Minibinder variants against a Lactobacillaceae flavodoxin

Our target is a flavodoxin from Lactobacillaceae: MATAKIVFASMTGNNEEIAEIVQEGLEDAGVDVDVTEISQADASEFEDVDICIIATYTYGEANLPDEAQDFFEDLQTVDLTGKVYGCCGSGDTFYDNFCSAVDDFSKVFADNGAIQGAPNVKIDLAPETEDIEKLDQFTAQIVAKQKELG

We start from this helical minibinder of 91 residues: GRREELERRFREKSERASAASKRALREARAVLEGGGEEALEAAIEYAEELEDIVEEVFDDPELIGVASELERDYLRDHAKRLAEIVEELLQ

A model of the two together, with the target as the first chain:
Amino acid sequence: MATAKIVFASMTGNNEEIAEIVQEGLEDAGVDVDVTEISQADASEFEDVDICIIATYTYGEANLPDEAQDFFEDLQTVDLTGKVYGCCGSGDTFYDNFCSAVDDFSKVFADNGAIQGAPNVKIDLAPETEDIEKLDQFTAQIVAKQKELG
Amino acid sequence: GRREELERRFREKSERASAASKRALREARAVLEGGGEEALEAAIEYAEELEDIVEEVFDDPELIGVASELERDYLRDHAKRLAEIVEELLQ
Repeated sequence: MATAKIVFASMTGNNEEIAEIVQEGLEDAGVDVDVTEISQADASEFEDVDICIIATYTYGEANLPDEAQDFFEDLQTVDLTGKVYGCCGSGDTFYDNFCSAVDDFSKVFADNGAIQGAPNVKIDLAPETEDIEKLDQFTAQIVAKQKELG
Repeated sequence: GRREELERRFREKSERASAASKRALREARAVLEGGGEEALEAAIEYAEELEDIVEEVFDDPELIGVASELERDYLRDHAKRLAEIVEELLQ
């Protein structure tokens, strides 16, 4: 049974909902999933699972949530060789830095040896039906990639 | 406990606010792209829904008390942005 850890940062509940959608898809595929809010998460725990997922917001002109700063810094030194990762989150297309936090985390996973399981999913504000479909596809692609490598 | 319940209620209202904001912006864009009175009326209705949610939160000391300054700013920013957009559409 594959294992996954989802770490989320949520201001308005949107990214908690995104994380739950991804969690449900992984669990439906038989993956054992842990979901943790980013201020309570330990980046080194990604070493203990097969699948690593971030769901994070980007608000205003800031690049990362304040509560994600320590986690992001700690993640820089975690060896993720052989892990499958996926990055998703919500933002606001009003700002030029739309979902830049998602891309920032994706780069760290890749730099540290993880294999991208699916393209990043970026959602404008609250998830709607189309966004949920994208998250379901994202989740399915991640599971497929992990099975290919495992 | 009571704080966890208040946080859950605040989060629900914030999610509804984000959804209303998204719908209002989509309808406002439709008006700018040549949409008719129906799109304008919908944009106004969603913007009013957002304003109602903001009032529900800011008029309730317990709800506003569990929100961070960032979370409060989020609600204010979206309400202000939508009010300005709707006003411009009515010009």

The site on the target is mostly loops. One stretch runs from Ser10 through Met11, Thr12 and Gly13 into a helix bearing Asn14, Glu16 and Glu17. Other segments supply Tyr57, Tyr59, Asp92, Phe94 and Tyr95, along with Asp124, Leu125, Ala126, Glu128 and Asp131.

All the structures and outcomes we discuss are a model's predictions, plausible but untested by experiment. We compare each variant with the template, the best design so far. At first that is the starting design, which the model cannot place reliably on the target.

1. We begin with Glu15Tyr and Arg26Ala in the binder's helix 1 and Arg81Leu in helix 4, and the variant ranks lower. Three charged side chains become neutral, but neither design has a dependable position on the target, so contacts cannot tell us why.

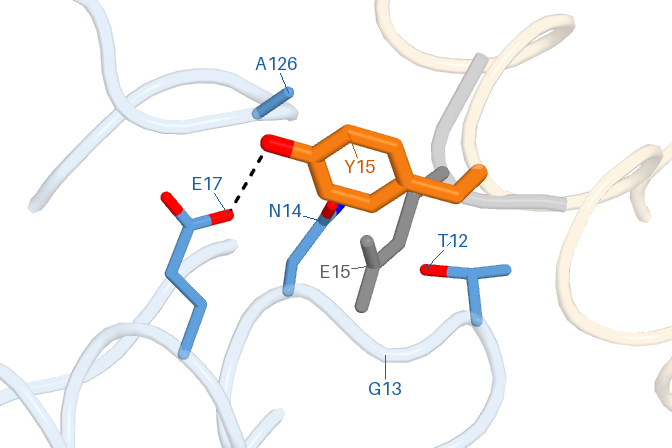
Glu15Tyr, with the old side chain gray, the new one orange, and target Thr12, Gly13, Asn14, Glu17 and Ala126 blue. Each close-up shows one of several predicted models, with close polar atoms joined by dashes; the discussion ignores those that don't recur across predictions.

2. With Ser18Gly and Arg23Pro, both in helix 1, the predicted effect is negative. There is no trustworthy interface to inspect. Glycine adds flexibility and proline lacks the backbone NH that a helix uses for hydrogen bonding, so a less stable helix is a reasonable guess.

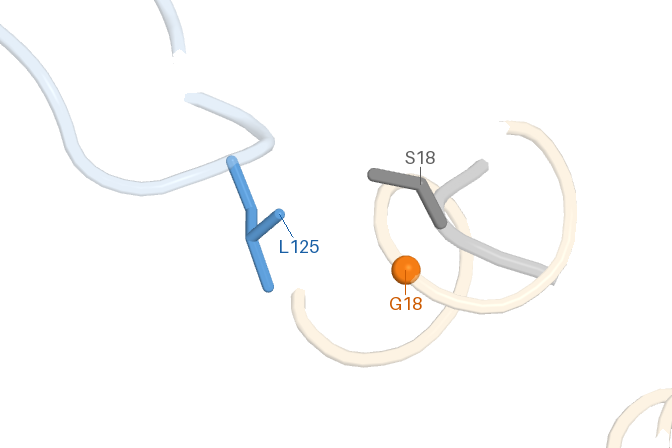
Ser18Gly and target Leu125, with the old binder laid onto the new pose.

3. Arg11Asn, Ser14Thr and Arg26Tyr make the design less likely to bind, by the model. Helix 1 loses two positive charges, which may be unhelpful against an acidic site, though the placement remains too uncertain to check.

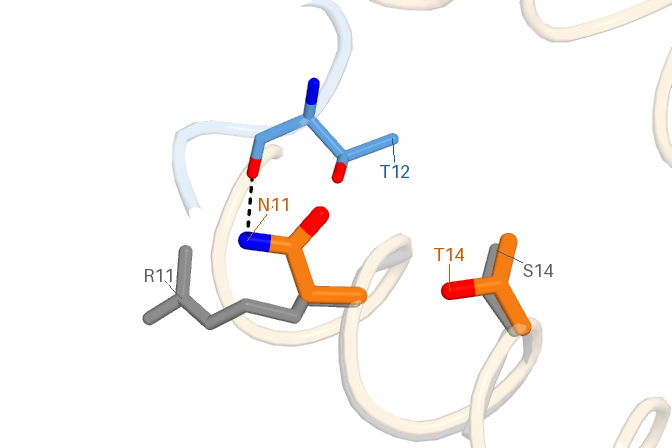
Arg11Asn and Ser14Thr with target Thr12, the old binder superimposed on the new pose.

4. In helix 4, Glu71Val with His78Ile ranks lower. Both mutations replace polar side chains with hydrophobic ones that branch close to the backbone. The binder still finds no definite seat, leaving the result unexplained.

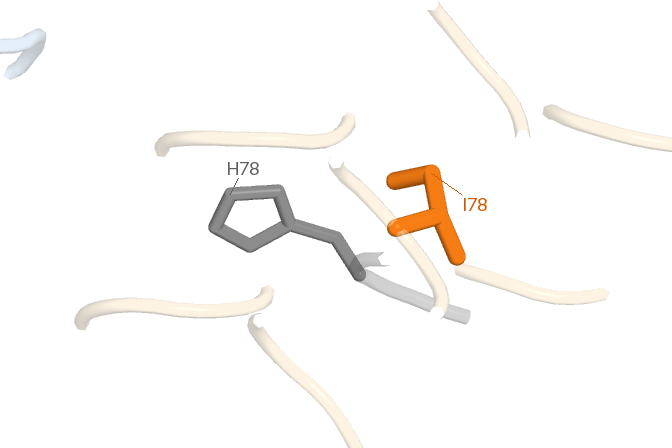
His78Ile, with the old binder laid onto the new pose.

5. Next, Lys22Glu in helix 1 joins Asp77Arg and Arg81Tyr in helix 4, and the predicted effect is negative. Two charges are reversed and another is removed. Without a reliable complex, we cannot trace what any of them does.

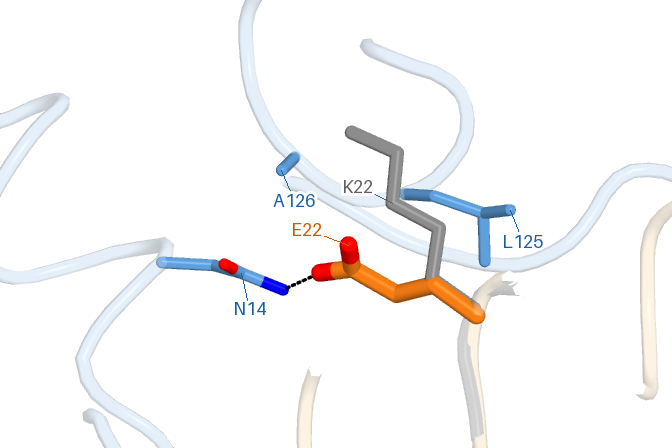
Lys22Glu with target Asn14, Leu125 and Ala126, the old binder overlaid on the new pose.

6. The variant carrying Glu69Phe and Arg81Lys ranks lower. Helix 4 exchanges an acid for an aromatic ring and one basic residue for another. Its position on the target is unresolved and offers no explanation, and the starting design remains the template.

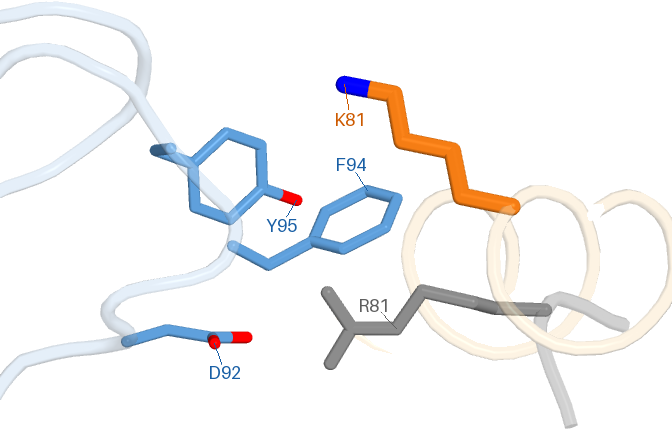
Arg81Lys with target Asp92, Phe94 and Tyr95.

7. Glu15Arg, alone in helix 1, ranks higher and becomes the template. The model now places the binder with confidence. Arg15 makes a backbone-to-backbone hydrogen bond with target Thr12, and rests against target Gly13 while hydrogen bonding to its backbone. Target Glu16 and Glu17 are nearby, so we can infer that a positive side chain suits this neighborhood better than a negative one, although Arg15 forms no salt bridge.

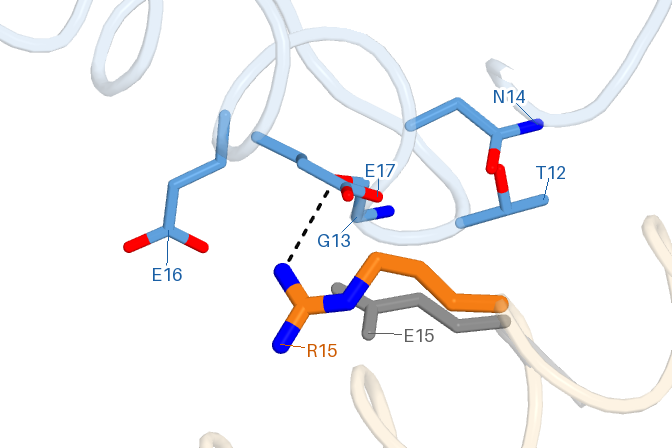
Glu15Arg with target Thr12, Gly13, Asn14, Glu16 and Glu17.

8. Arg15Gln, Lys22Arg and Leu70Phe together rank far lower, and the defined placement is lost. In the template, besides the Arg15 contacts, binder Lys22 hydrogen bonds to the backbone of target Asp124 and Ala126 and forms a salt bridge with Asp131. Leu70, in helix 4, lies against target Met11 and Tyr59. The bulkier arginine and phenylalanine may fit these spots poorly, and glutamine drops a charge, but we cannot separate their effects.

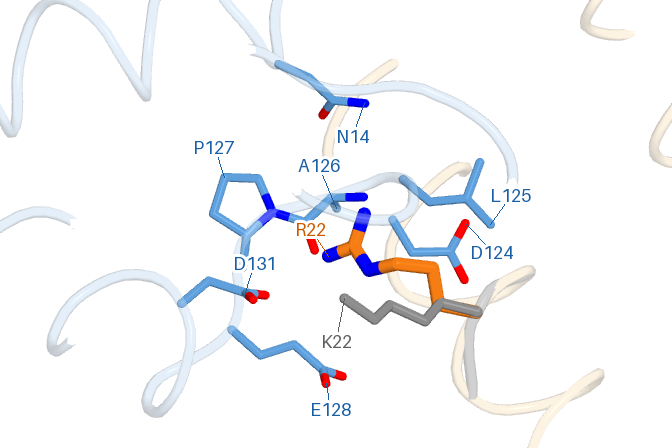
Lys22Arg with target Asn14, Asp124, Leu125, Ala126, Pro127, Glu128 and Asp131, the variant laid onto the earlier design's pose.

9. Now take Gly65Glu in helix 3 with Glu71Gln and Tyr74Phe in helix 4: the predicted effect is large and positive, and all three are carried forward. Binder position 65 has no consistent target contact before or after. Gln71 keeps the glutamate's packing against target Met11 and adds a hydrogen bond to its backbone, plausibly because an amide can donate where a carboxylate cannot. Phe74 retains the tyrosine's contacts with target Met11, Thr12 and Tyr59 and also reaches Leu125, a largely nonpolar setting that may prefer a ring without a hydroxyl. Elsewhere, binder His78 gains a hydrogen bond to target Asp92. The credit belongs to the mutations as a group.

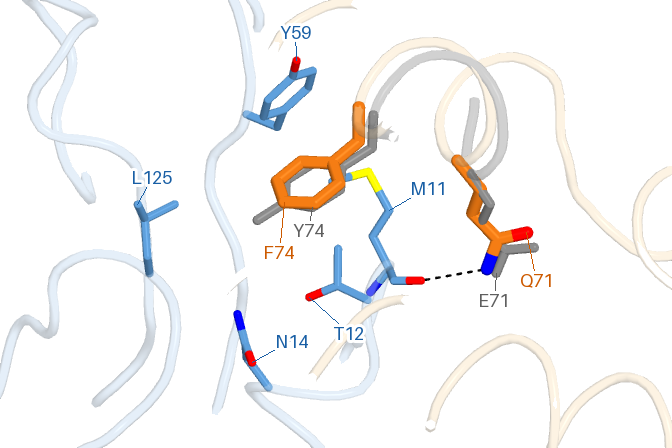
Tyr74Phe and Glu71Gln with target Met11, Thr12, Asn14, Tyr59 and Leu125.

10. By the model, Ser14Phe with Lys22Glu is far less likely to bind. No clear arrangement survives these helix 1 mutations. The template's small Ser14 sits against target Thr12, where a phenyl ring may be crowded. Its Lys22 now pairs with both target Glu128 and Asp131, so a glutamate would probably turn attraction into repulsion. Either mutation could be responsible.

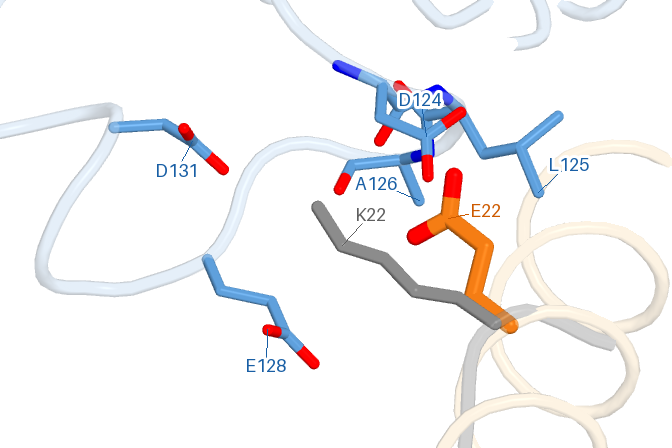
Lys22Glu with target Asp124, Leu125, Ala126, Glu128 and Asp131, the variant overlaid on the earlier design's pose.

11. Ser14His, Gln71Glu and Arg81Lys have a strongly negative predicted effect, and the model no longer settles on a complex. Histidine adds bulk beside target Thr12, while glutamate removes the amide that likely bonds to the backbone of target Met11. Binder Arg81 forms a salt bridge with target Asp92 and leans on Phe94. Lysine keeps that charge but lacks arginine's reach and flat end group. Any of these differences may contribute.

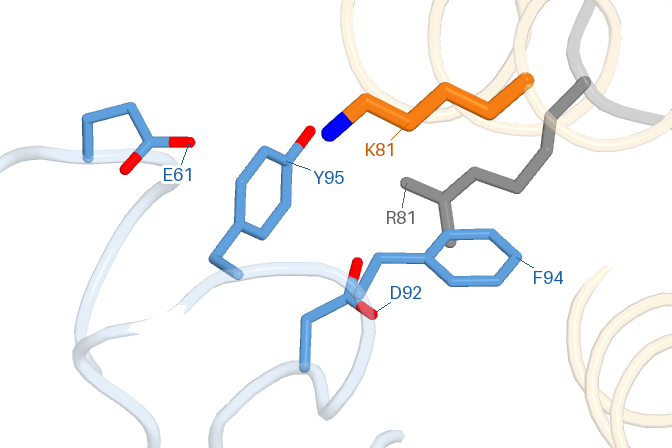
Arg81Lys with target Glu61, Asp92, Phe94 and Tyr95.

12. With Arg11Lys and Leu25Gln in helix 1, the design is more likely to bind, by the model, and both enter the template. Lys11 preserves the arginine's salt bridge to target Glu16 and its contact with Gly13, and adds packing against Thr12. Gln25 just grazes target Leu125, whereas the leucine has no lasting contact. Binder Phe74 also gains a backbone hydrogen bond to target Tyr59. A closer fit may explain the gain, but neither mutation is tested alone.

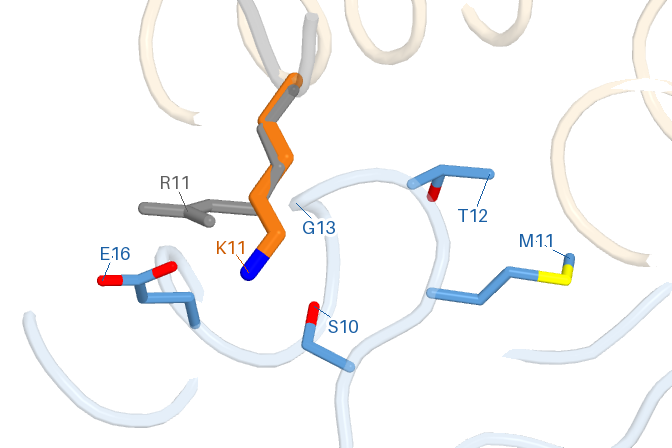
Arg11Lys with target Ser10, Met11, Thr12, Gly13 and Glu16.

13. Combining Lys11Arg, Arg15Leu and Lys22Glu gives a variant that ranks far lower. Binder Arg11 forms salt bridges with target Glu16 and Glu20 but leaves Thr12 and Gly13. Binder Leu15 touches target Gly13 and Asn14, without the backbone bond to Thr12. Binder Glu22 loses the lysine's hydrogen bonds and salt bridges and puts a negative charge near target Asp124, Glu128 and Asp131. The bridge from binder Arg26 to target Glu128 also disappears. Repulsion is a likely contributor, though it is not isolated here.

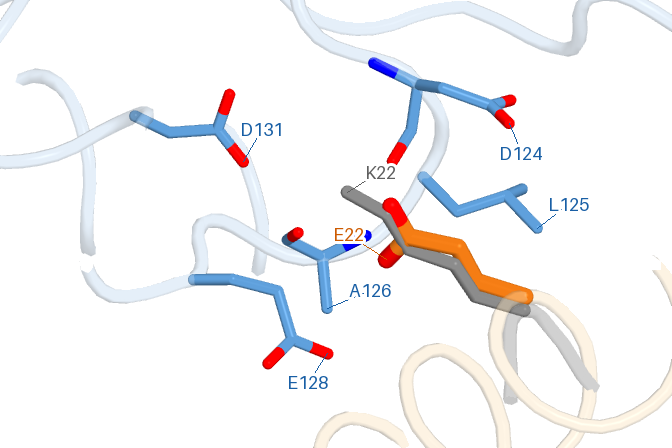
Lys22Glu with target Asp124, Leu125, Ala126, Glu128 and Asp131.

14. For Arg15Glu with His78Met, the predicted effect is strongly negative, and the binder's placement becomes uncertain. The first mutation returns an acid to the position beside target Thr12 and Gly13, undoing variant 7. In helix 4, His78 hydrogen bonds to target Asp92 and contacts Leu125. Methionine might maintain the packing, but its side chain cannot donate that bond.

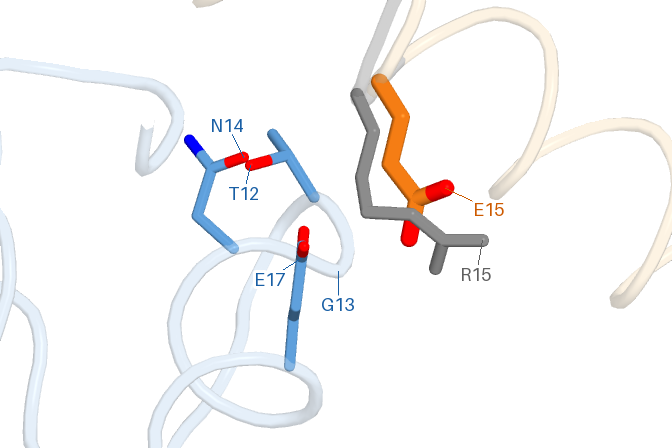
Arg15Glu with target Thr12, Gly13, Asn14 and Glu17.

15. Lys13Phe, Arg15Glu and His78Met rank far lower than the template, again without a dependable complex. Binder Lys13, in helix 1, makes no regular contact with the target. The loss probably comes from the pair shared with the previous variant, and the added ring does not rescue it.

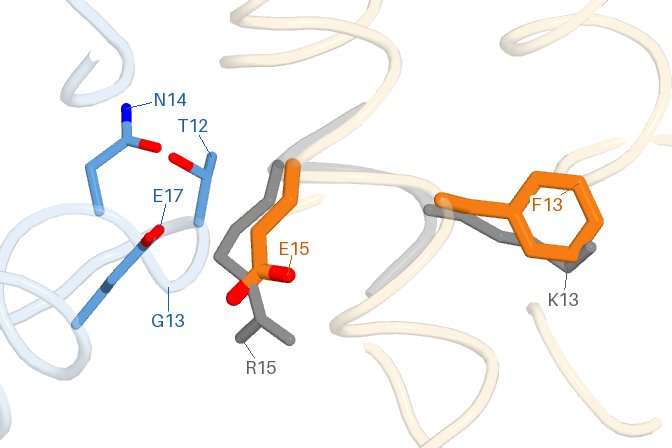
Arg15Glu and Lys13Phe with target Thr12, Gly13, Asn14 and Glu17.

16. Gly36Pro in a binder loop, with Asp77Glu and Arg81Lys in helix 4, leaves the design far less likely to bind, by the model. The interface is no longer well defined. In the template, Asp77 hydrogen bonds to target Tyr59, and Arg81 engages target Asp92 and Phe94. Both replacements conserve charge, so length and shape may matter. Gly36 has no stable target contact, but proline could also strain its loop.

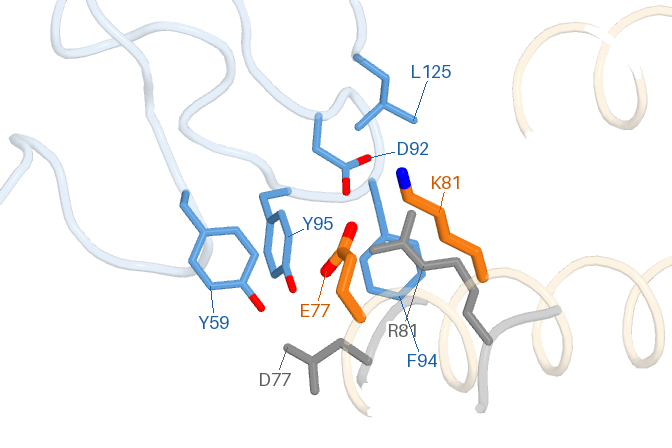
Arg81Lys and Asp77Glu with target Tyr59, Asp92, Phe94, Tyr95 and Leu125, the variant laid onto the earlier design's pose.

17. Ala19Met, a single mutation in helix 1, ranks lower. The alanine only brushes target Ala126, while methionine lies against both Ala126 and Glu128. The extra contact does not itself explain the loss. Perhaps a long nonpolar side chain intrudes on the charged surroundings of target Glu128.

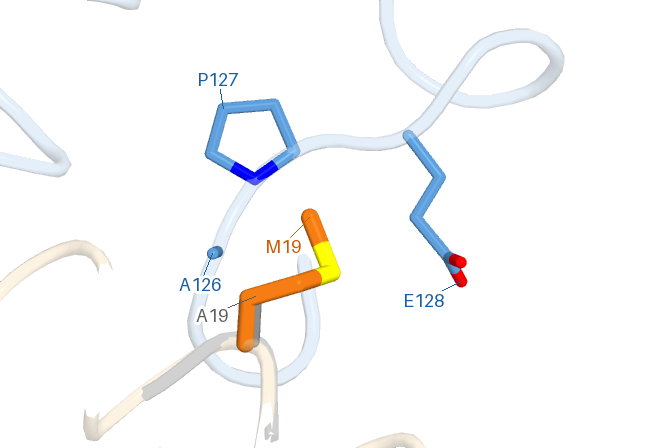
Ala19Met with target Ala126, Pro127 and Glu128.

The best design overall is variant 12, which ranks far higher than the start and has a confidently predicted interface. It carries Arg11Lys, Glu15Arg, Leu25Gln, Gly65Glu, Glu71Gln and Tyr74Phe.

Here is its sequence: GRREELERRFKEKSRRASAASKRAQREARAVLEGGGEEALEAAIEYAEELEDIVEEVFDDPELIEVASELQRDFLRDHAKRLAEIVEELLQ

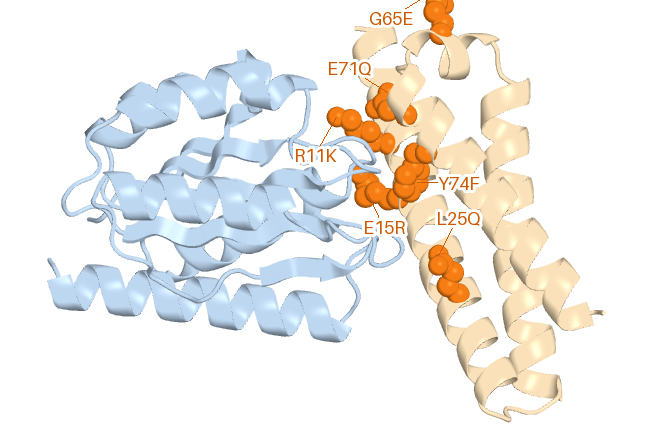
The whole final complex, with the target pale blue, the binder pale orange, and side chains that differ from the start as orange spheres.

So what does this target want? Along binder helix 1, the predictions favor positive charge. Lys11 pairs with target Glu16, and Arg15, the one gain traced to a single mutation, sits against target Thr12 and Gly13. Binder Lys22 bonds to the backbone of target Asp124 and Ala126 and bridges to Glu128 and Asp131, while binder Arg23 and Arg26 also pair with that glutamate. Small binder residues lie in between: Ser14 against target Thr12, Ser18 hydrogen bonding to target Asn14 and Ala126, and alanine at position 19.

Along binder helix 4, the predictions favor hydrophobic Leu70 and Phe74 against target Met11 and Tyr59, with polar partners around them. The binder offers the Gln71 amide to the backbone of target Met11, Asp77 to target Tyr59, and His78 and Arg81 to target Asp92.

The clearest things the predictions disfavor are glutamate at binder position 15 and methionine at 19. Variants with several mutations also argue, less directly, against an acid at 22 or 71, bulk at 14, helix breakers in helix 1, and replacing His78 or Arg81, even when lysine preserves the arginine's charge.